# Nanobody Substitutions at the Surface of a Ligilactobacillus 8-oxo-dGTP Diphosphatase

The target is 8-oxo-dGTP diphosphatase from Ligilactobacillus, and the binder is a nanobody; residues are numbered sequentially along each chain as shown.

Target sequence: MKPQQNIVAAVLLSGDQILTGQRQANRVGGGKYEFPGGKIEAGESARQALKREIYEELGDEVVLGPQLLVPADYEYSYAQIHIEFFYGRLQSQNLKHVAHTEFRWGTPQELAGLDWLPASRPVLDLLMQQDLRKIEFDE

Starting nanobody, the first parent sequence: QVQLQESGGGLVQAGGSLRLSCAASGSTISLNVVGWYRQAPGKQREFVAISQSRFTVYAGSVKGRFTISRDNAKNTVYLQMNSLEPEDTAVYYCNVTTFDDEYWGQGTQVTVSA

Predicted structure:
Amino acid sequence: MKPQQNIVAAVLLSGDQILTGQRQANRVGGGKYEFPGGKIEAGESARQALKREIYEELGDEVVLGPQLLVPADYEYSYAQIHIEFFYGRLQSQNLKHVAHTEFRWGTPQELAGLDWLPASRPVLDLLMQQDLRKIEFDE
Amino acid sequence: QVQLQESGGGLVQAGGSLRLSCAASGSTISLNVVGWYRQAPGKQREFVAISQSRFTVYAGSVKGRFTISRDNAKNTVYLQMNSLEPEDTAVYYCNVTTFDDEYWGQGTQVTVSA
Repeated sequence: MKPQQNIVAAVLLSGDQILTGQRQANRVGGGKYEFPGGKIEAGESARQALKREIYEELGDEVVLGPQLLVPADYEYSYAQIHIEFFYGRLQSQNLKHVAHTEFRWGTPQELAGLDWLPASRPVLDLLMQQDLRKIEFDE
Repeated sequence: QVQLQESGGGLVQAGGSLRLSCAASGSTISLNVVGWYRQAPGKQREFVAISQSRFTVYAGSVKGRFTISRDNAKNTVYLQMNSLEPEDTAVYYCNVTTFDDEYWGQGTQVTVSA
């Protein structure tokens, strides 16, 4: 039985645009695009982990919104992946480049042609069906 | 390696029904994300339906008319298409998605005449 990894990721919104980051070229899956996020650590809720990860990776605080209803469970060669996606909004928009070589803002349609991690495809498909300007955040 | 084979396409009059099948080999579909996509001439491929376990979502244009399902014993995914319209004319593709890989069939043509 493969170990389980619990991951959170953010669909960060600015109007109808989302933020994607390109994985560093020298890593597994290098050059592919993904949503910012990371592992949930012991003692954290998913929302706590996501706020921490966004601060660590982007240098900004995030206001979270609802969890997206998308496929969450994936098999990988050495692990079972459980990933939860949340809408979010950055407070300052002053991005730092800690874990990614490039960040891009764009609508889901504008970004659809990028070389995304395959697990991101169902998320993009759902986002294209949503009015992203109507998403309500916790505050 | 996962290999996918679609079948069940054809010509049908508007208002009719078709059932597409997608037989998978080389891996089980029971835990995977499966989906149907379509591409009309001169247009980009678009999502039709996505399913994992009990989670299912449909594109707005087909909601209420199309139903995705699976038969794990036959390792097969289905798309039941009802109340077909000429705008549903397209090549329909089956997709299986894992965390870092995706697999596509070669497609089956659906043509809906007025």

Structures and outcomes alike are computed; nothing here has been tested in the laboratory.

## CDR1 and the Aromatic Centre of CDR3

The first candidate carries four substitutions: V33P in CDR1, F55W in CDR2, and F99I and E102H in CDR3. It ranks far worse than the parent sequence, which stays in place. In the parent, binder V33 lies against target P71 and Y74, while F55 covers L69, V70 and P71. F99 rests on Y74, Y76, I81 and A119 and shares a backbone-to-backbone hydrogen bond with A119, and E102 forms a salt bridge with R121. The model finds no reliable placement for any of the four new residues. With so much changed at once, the loss cannot be assigned to one of them.

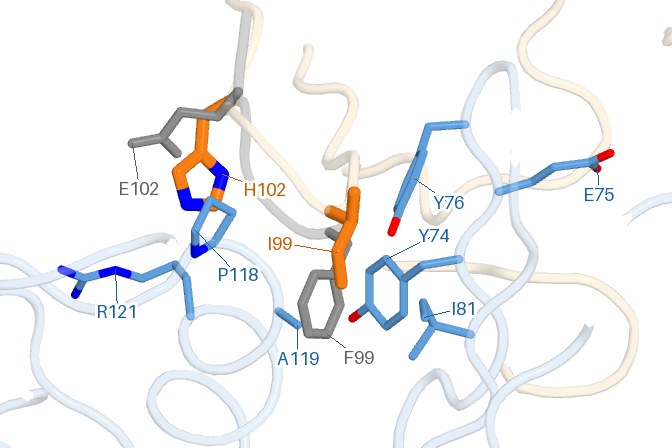
Two of the candidate's substitutions, F99I and E102H, with the old side chains in gray, the new ones in orange and target residues including Y76, A119 and R121 in blue. Dashes in these pictures mark polar contacts in a single prediction; the text goes by what most predictions agree on, which may be fewer bonds.

The next candidate has a single substitution, F99I, in CDR3. It also ranks far lower than the parent sequence, so F99 is retained. The parent phenylalanine sits among target residues Y74, Y76, I81 and A119, and its backbone pairs with that of A119. With isoleucine, the model no longer places the residue dependably. Isoleucine is also hydrophobic, so greasiness alone does not seem to be enough; the likely shortfall is the flat aromatic ring, which suits a surface containing two tyrosines.

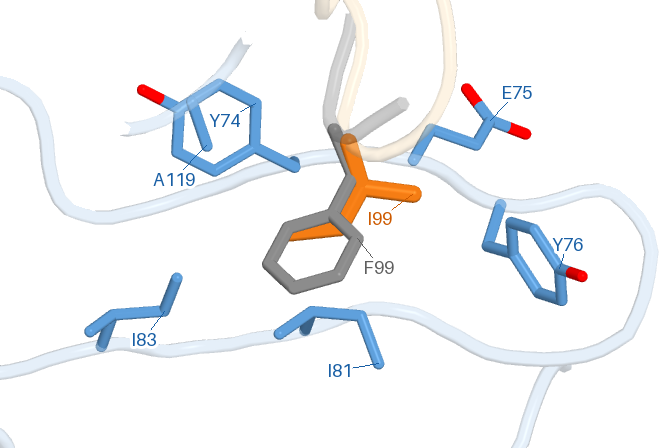
F99I beside target residues Y74, Y76, I81 and A119.

V33W, in CDR1, is the only change in the following candidate. It is predicted to diminish binding by a large margin, and the parent sequence remains unchanged. V33 is a small hydrophobic residue resting on target P71 and Y74. Tryptophan is hydrophobic too, but much larger, and no trustworthy position emerges for it. A plausible reading is that this part of the interface has little room for added bulk.

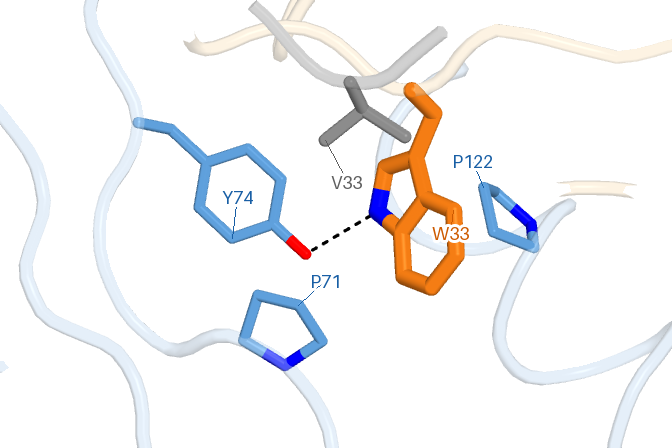
V33W beside target residues P71, Y74 and P122.

## The Middle of CDR2 and the Charged End of CDR3

In the next candidate, I50S replaces a hydrophobic CDR2 residue with a small polar one. This candidate ranks worse than the parent sequence, and isoleucine is kept. I50 lies against target P122 and D125, whereas S50 makes no lasting contact with the target. Serine probably offers too little hydrophobic surface to replace what isoleucine gives up beside the proline.

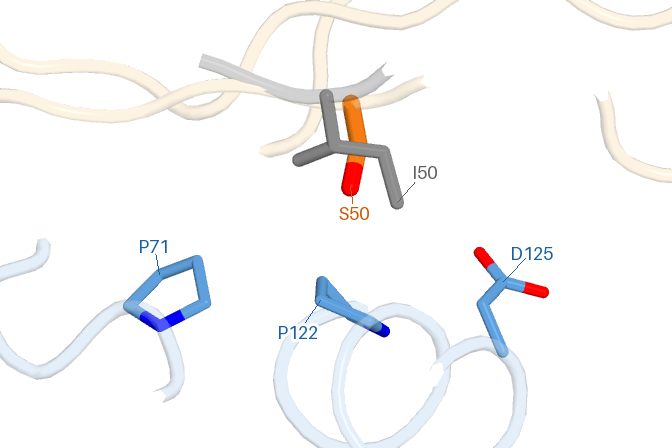
I50S beside target residues P71, P122 and D125.

E102Q, near the end of CDR3, removes a negative charge while nearly preserving side-chain size. The result is roughly level with the parent sequence, which is not replaced. E102 forms a salt bridge with target R121. Q102 loses that ionic link but lies against both P118 and R121, and this new packing may offset the lost charge pairing.

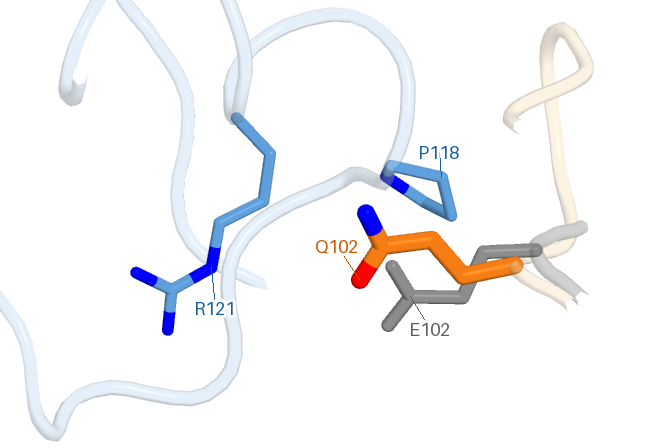
E102Q beside target residues P118 and R121.

Four substitutions then arrive together: V34M in CDR1, F55V in CDR2, and F99P and E102S in CDR3. The candidate falls far below the parent sequence and is not carried forward. V34 has no steady contact with the target to begin with. The other three parent residues supply the packing on L69, V70 and P71, the aromatic contacts around Y74, Y76, I81 and A119, and the salt bridge to R121. None of the replacements is placed reliably. Loss of the aromatic ring at position 99 is a likely contributor, given the result for F99I alone, but the shares of the four changes remain unknown.

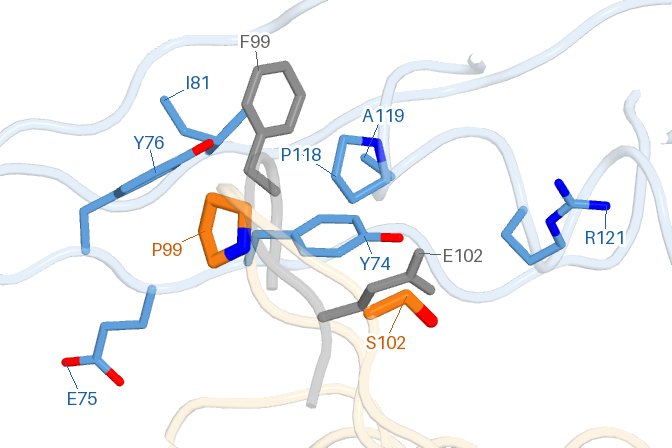
F99P and E102S beside target residues including Y76, A119 and R121.

## The CDR1 Tip and the CDR2 Flank

L31R places a positive charge in CDR1, where the parent has a hydrophobic leucine. The candidate ranks better than its parent and becomes the new parent sequence. The modelled contacts are slight in both cases: L31 grazes target D73 and E75, and R31 grazes only D73. Contact alone therefore does not explain the gain, though a positive side chain plausibly suits this acidic neighbourhood better than leucine does.

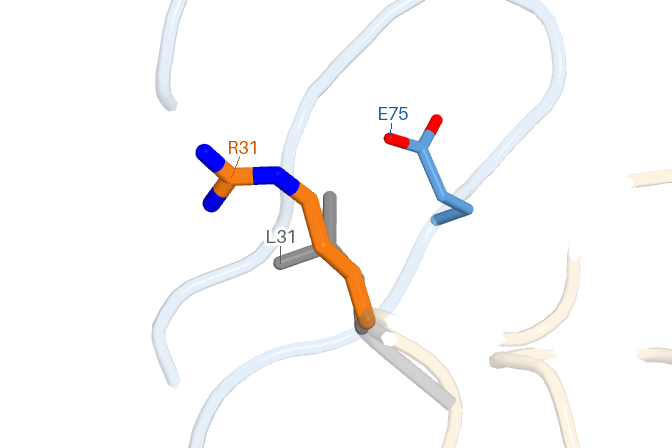
L31R beside target residue E75.

With R31 now in the parent, the next candidate changes F55A in CDR2. The outcome is about the same, and F55 stays. Phenylalanine covers target L69, V70 and P71; the much smaller alanine still touches V70 and P71 but gives up L69. The remaining hydrophobic contact may be sufficient here, which suggests that this position tolerates a loss of size.

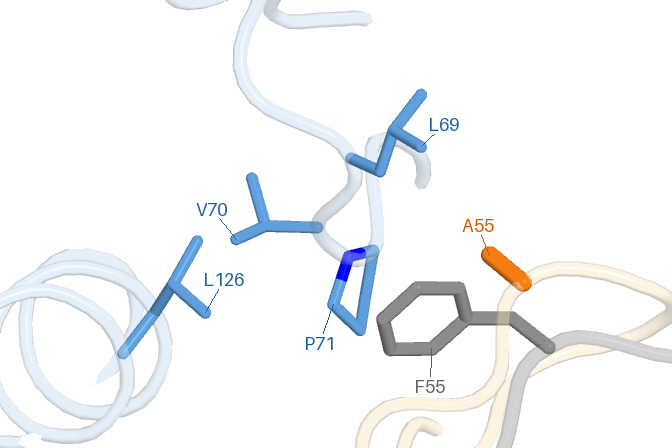
F55A beside target residues L69, V70, P71 and L126.

A59F enlarges a residue at the far side of CDR2. It makes no appreciable difference to the ranking, so the parent sequence keeps alanine. A59 only grazes target Q129, while F59 lies firmly against it. The extra contact brings no predicted benefit, perhaps because a greasy ring gains little from a polar glutamine.

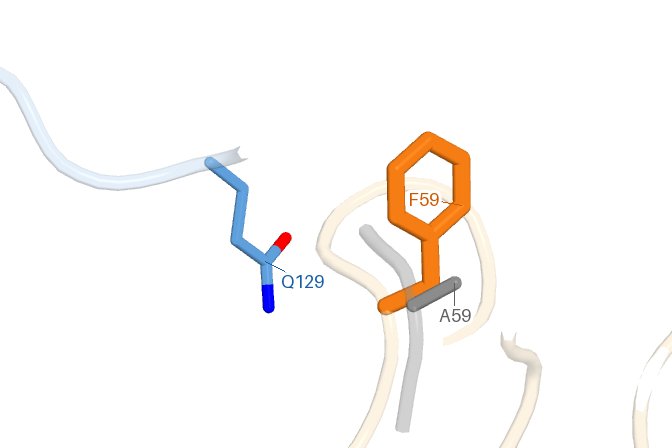
A59F beside target residue Q129.

## R121 and the P71–D73 Strand Edge

The next candidate returns to position 102 in CDR3 with E102W. It ranks lower than the parent sequence, and glutamate remains. The salt bridge between E102 and target R121 disappears, and W102 lies against P118 and R121 instead. Q102 touches the same two residues without a comparable penalty, so the large aromatic side chain is the more likely problem than the missing charge.

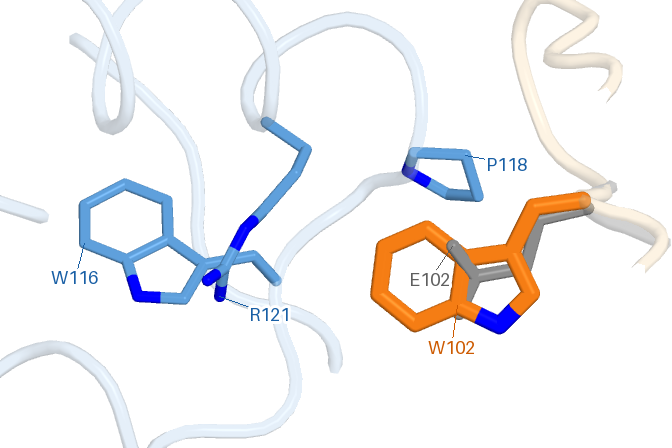
E102W beside target residues W116, P118 and R121.

Q52D, in CDR2, exchanges a neutral side chain for a negatively charged one. This substitution is predicted to boost binding, and the parent sequence now carries D52 alongside R31. Like Q52, D52 lies against target P71 and hydrogen-bonds to the backbone of A72 and D73. It no longer packs on D73, however, and its charge sits close to that residue's like charge, which would ordinarily seem unfavourable.

Elsewhere, R31 gains packing and a backbone-to-backbone hydrogen bond with E75, plus a backbone hydrogen bond to Q80. F55 loses L69 and P71, and F99 loses Y74. The firmer R31 contacts may help, but the contacts at position 52 do not themselves explain the improvement.

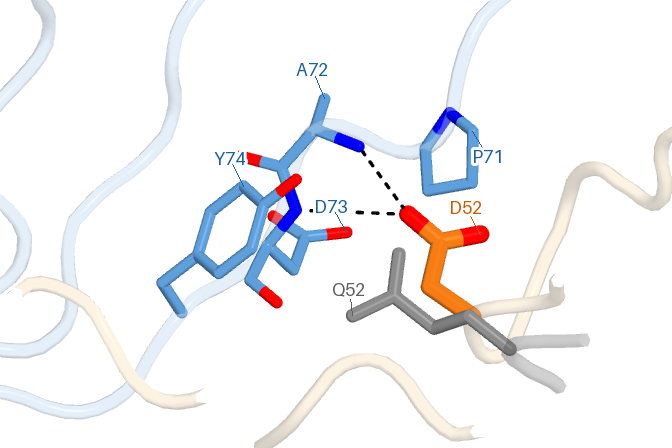
Q52D beside target residues P71, A72, D73 and Y74.

## Changes Spread Across the Loops

The next candidate combines R31K in CDR1, I50V in CDR2, and D100N and D101P in CDR3. It ranks far worse, leaving the parent sequence as it was. In that parent, R31 engages E75 through packing, a salt bridge and backbone pairing, and its backbone also bonds to Q80. I50 packs on P71 and P122, D100 lies against Y76, and D101 only grazes P118. None of the four replacements settles into a dependable position. Lysine keeps the positive charge and valine stays hydrophobic, so simple chemistry does not single out a culprit.

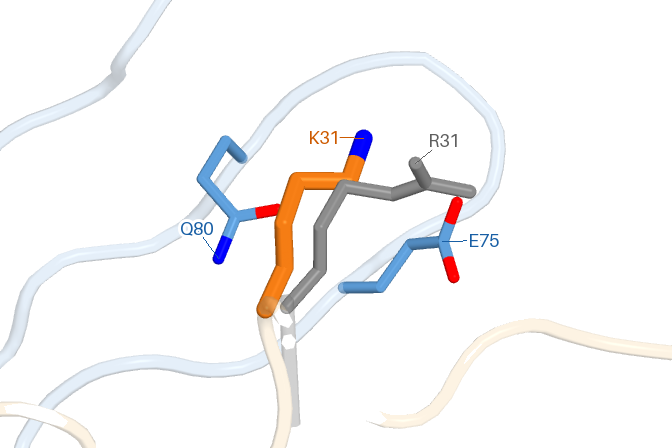
R31K, laid onto the earlier design's pose, beside target residues E75 and Q80.

Another four-part candidate contains T28D and S30R in CDR1, V57A in CDR2 and D101N in CDR3. It ranks higher than the parent sequence, and all four substitutions are carried forward. Positions 28 and 30 have no steady target contact before or after the change, and residue 101 merely grazes P118 in both versions. V57 lightly touches L69, P71 and L126, whereas the smaller A57 packs on L126 alone.

Around them, F47 gains contact with L126, and F55 regains L69 and P71. This broader hydrophobic contact may contribute to the gain, but the individual effects cannot be separated.

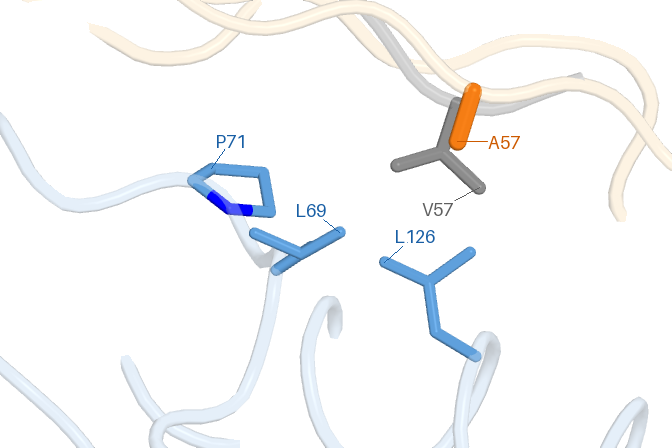
V57A beside target residues L69, P71 and L126.

The following candidate brings together R31Y in CDR1, R54E and A59F in CDR2, and F99L in CDR3. It is predicted to diminish binding severely, and the parent sequence stands. Y31 keeps the backbone hydrogen bonds to E75 and Q80 but trades side-chain packing on those residues for contact with M1. R54 has a salt bridge with D73; E54, with the opposite charge, has no steady contact. F59 gains packing on Q129, while the nearby G60 loses its backbone hydrogen bond to that residue.

L99 keeps its backbone pairing with E75 and A119 and its packing on Y76 and I81, but no longer packs on I83, L117 or A119. The charge reversal at 54 and the lost ring at 99 are both plausible causes, though neither is isolated here.

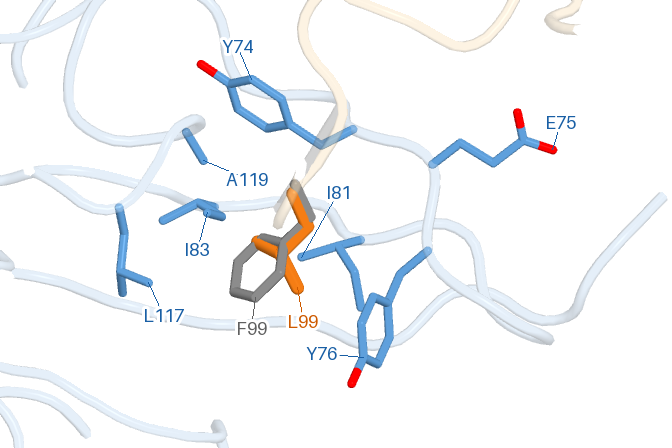
F99L beside target residues including Y76, I81, I83, L117 and A119.

E102S replaces the charged CDR3 residue with a small polar one. The candidate ranks about level with the parent sequence, which is retained. E102 packs on R121 and forms a salt bridge with it; S102 only brushes P118. V33 gains contact with P122, which might compensate in part. As with glutamine, losing the negative charge carries little predicted cost.

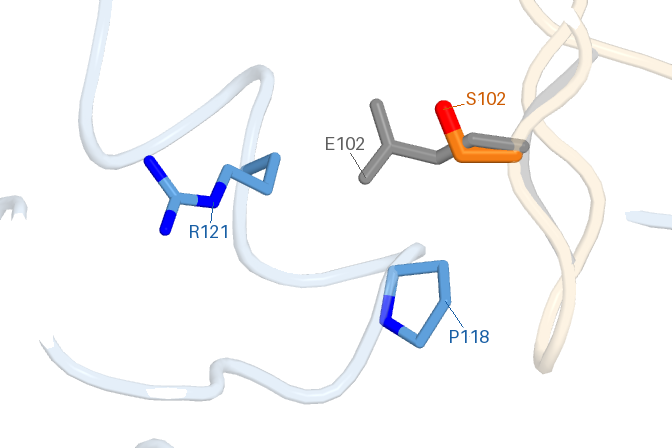
E102S beside target residues P118 and R121.

## The Complete Interface

The best design overall is the parent sequence left after that comparison. It differs from the starting nanobody by T28D, S30R, L31R, Q52D, V57A and D101N, and it ranks far better than that starting point.

Final nanobody sequence: QVQLQESGGGLVQAGGSLRLSCAASGSDIRRNVVGWYRQAPGKQREFVAISDSRFTAYAGSVKGRFTISRDNAKNTVYLQMNSLEPEDTAVYYCNVTTFDNEYWGQGTQVTVSA

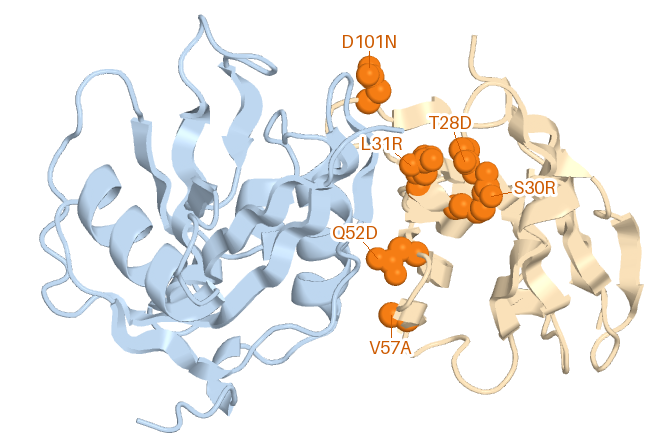
The whole final complex, with the target in pale blue, the binder in pale orange and the side chains that differ from the start as orange spheres.

## What This Target Wants from a Binder

The predictions favor an aromatic residue at position 99, within the target's pocket of Y76, I81, I83, L117 and A119. F99I alone is sharply unfavourable; proline and leucine also appear in poor candidates, but only alongside other changes. Position 33 favors a small hydrophobic residue near P71 and Y74, and tryptophan should be avoided there. At 50, isoleucine is preferred to serine beside P71 and P122, while valine remains unresolved.

Near the target's acidic D73 and E75, arginine at 31 is favored over leucine. Lysine and tyrosine are not tested there in isolation. R54 pairs with D73, making a negative charge at 54 a doubtful choice. Aspartate is nevertheless favored over glutamine at 52, where it bonds to the backbone of A72 and D73, so not every negative charge in this region is harmful.

Other positions are more forgiving. Position 55 accepts alanine, 59 gains nothing from phenylalanine alone, and 102 tolerates glutamine or serine but not tryptophan. Alanine at 57 belongs to a favorable group, without proof of its own contribution. Y37 and F47, which contact D125 and its neighbours, are never varied, so their importance is suggested only by their modelled contacts.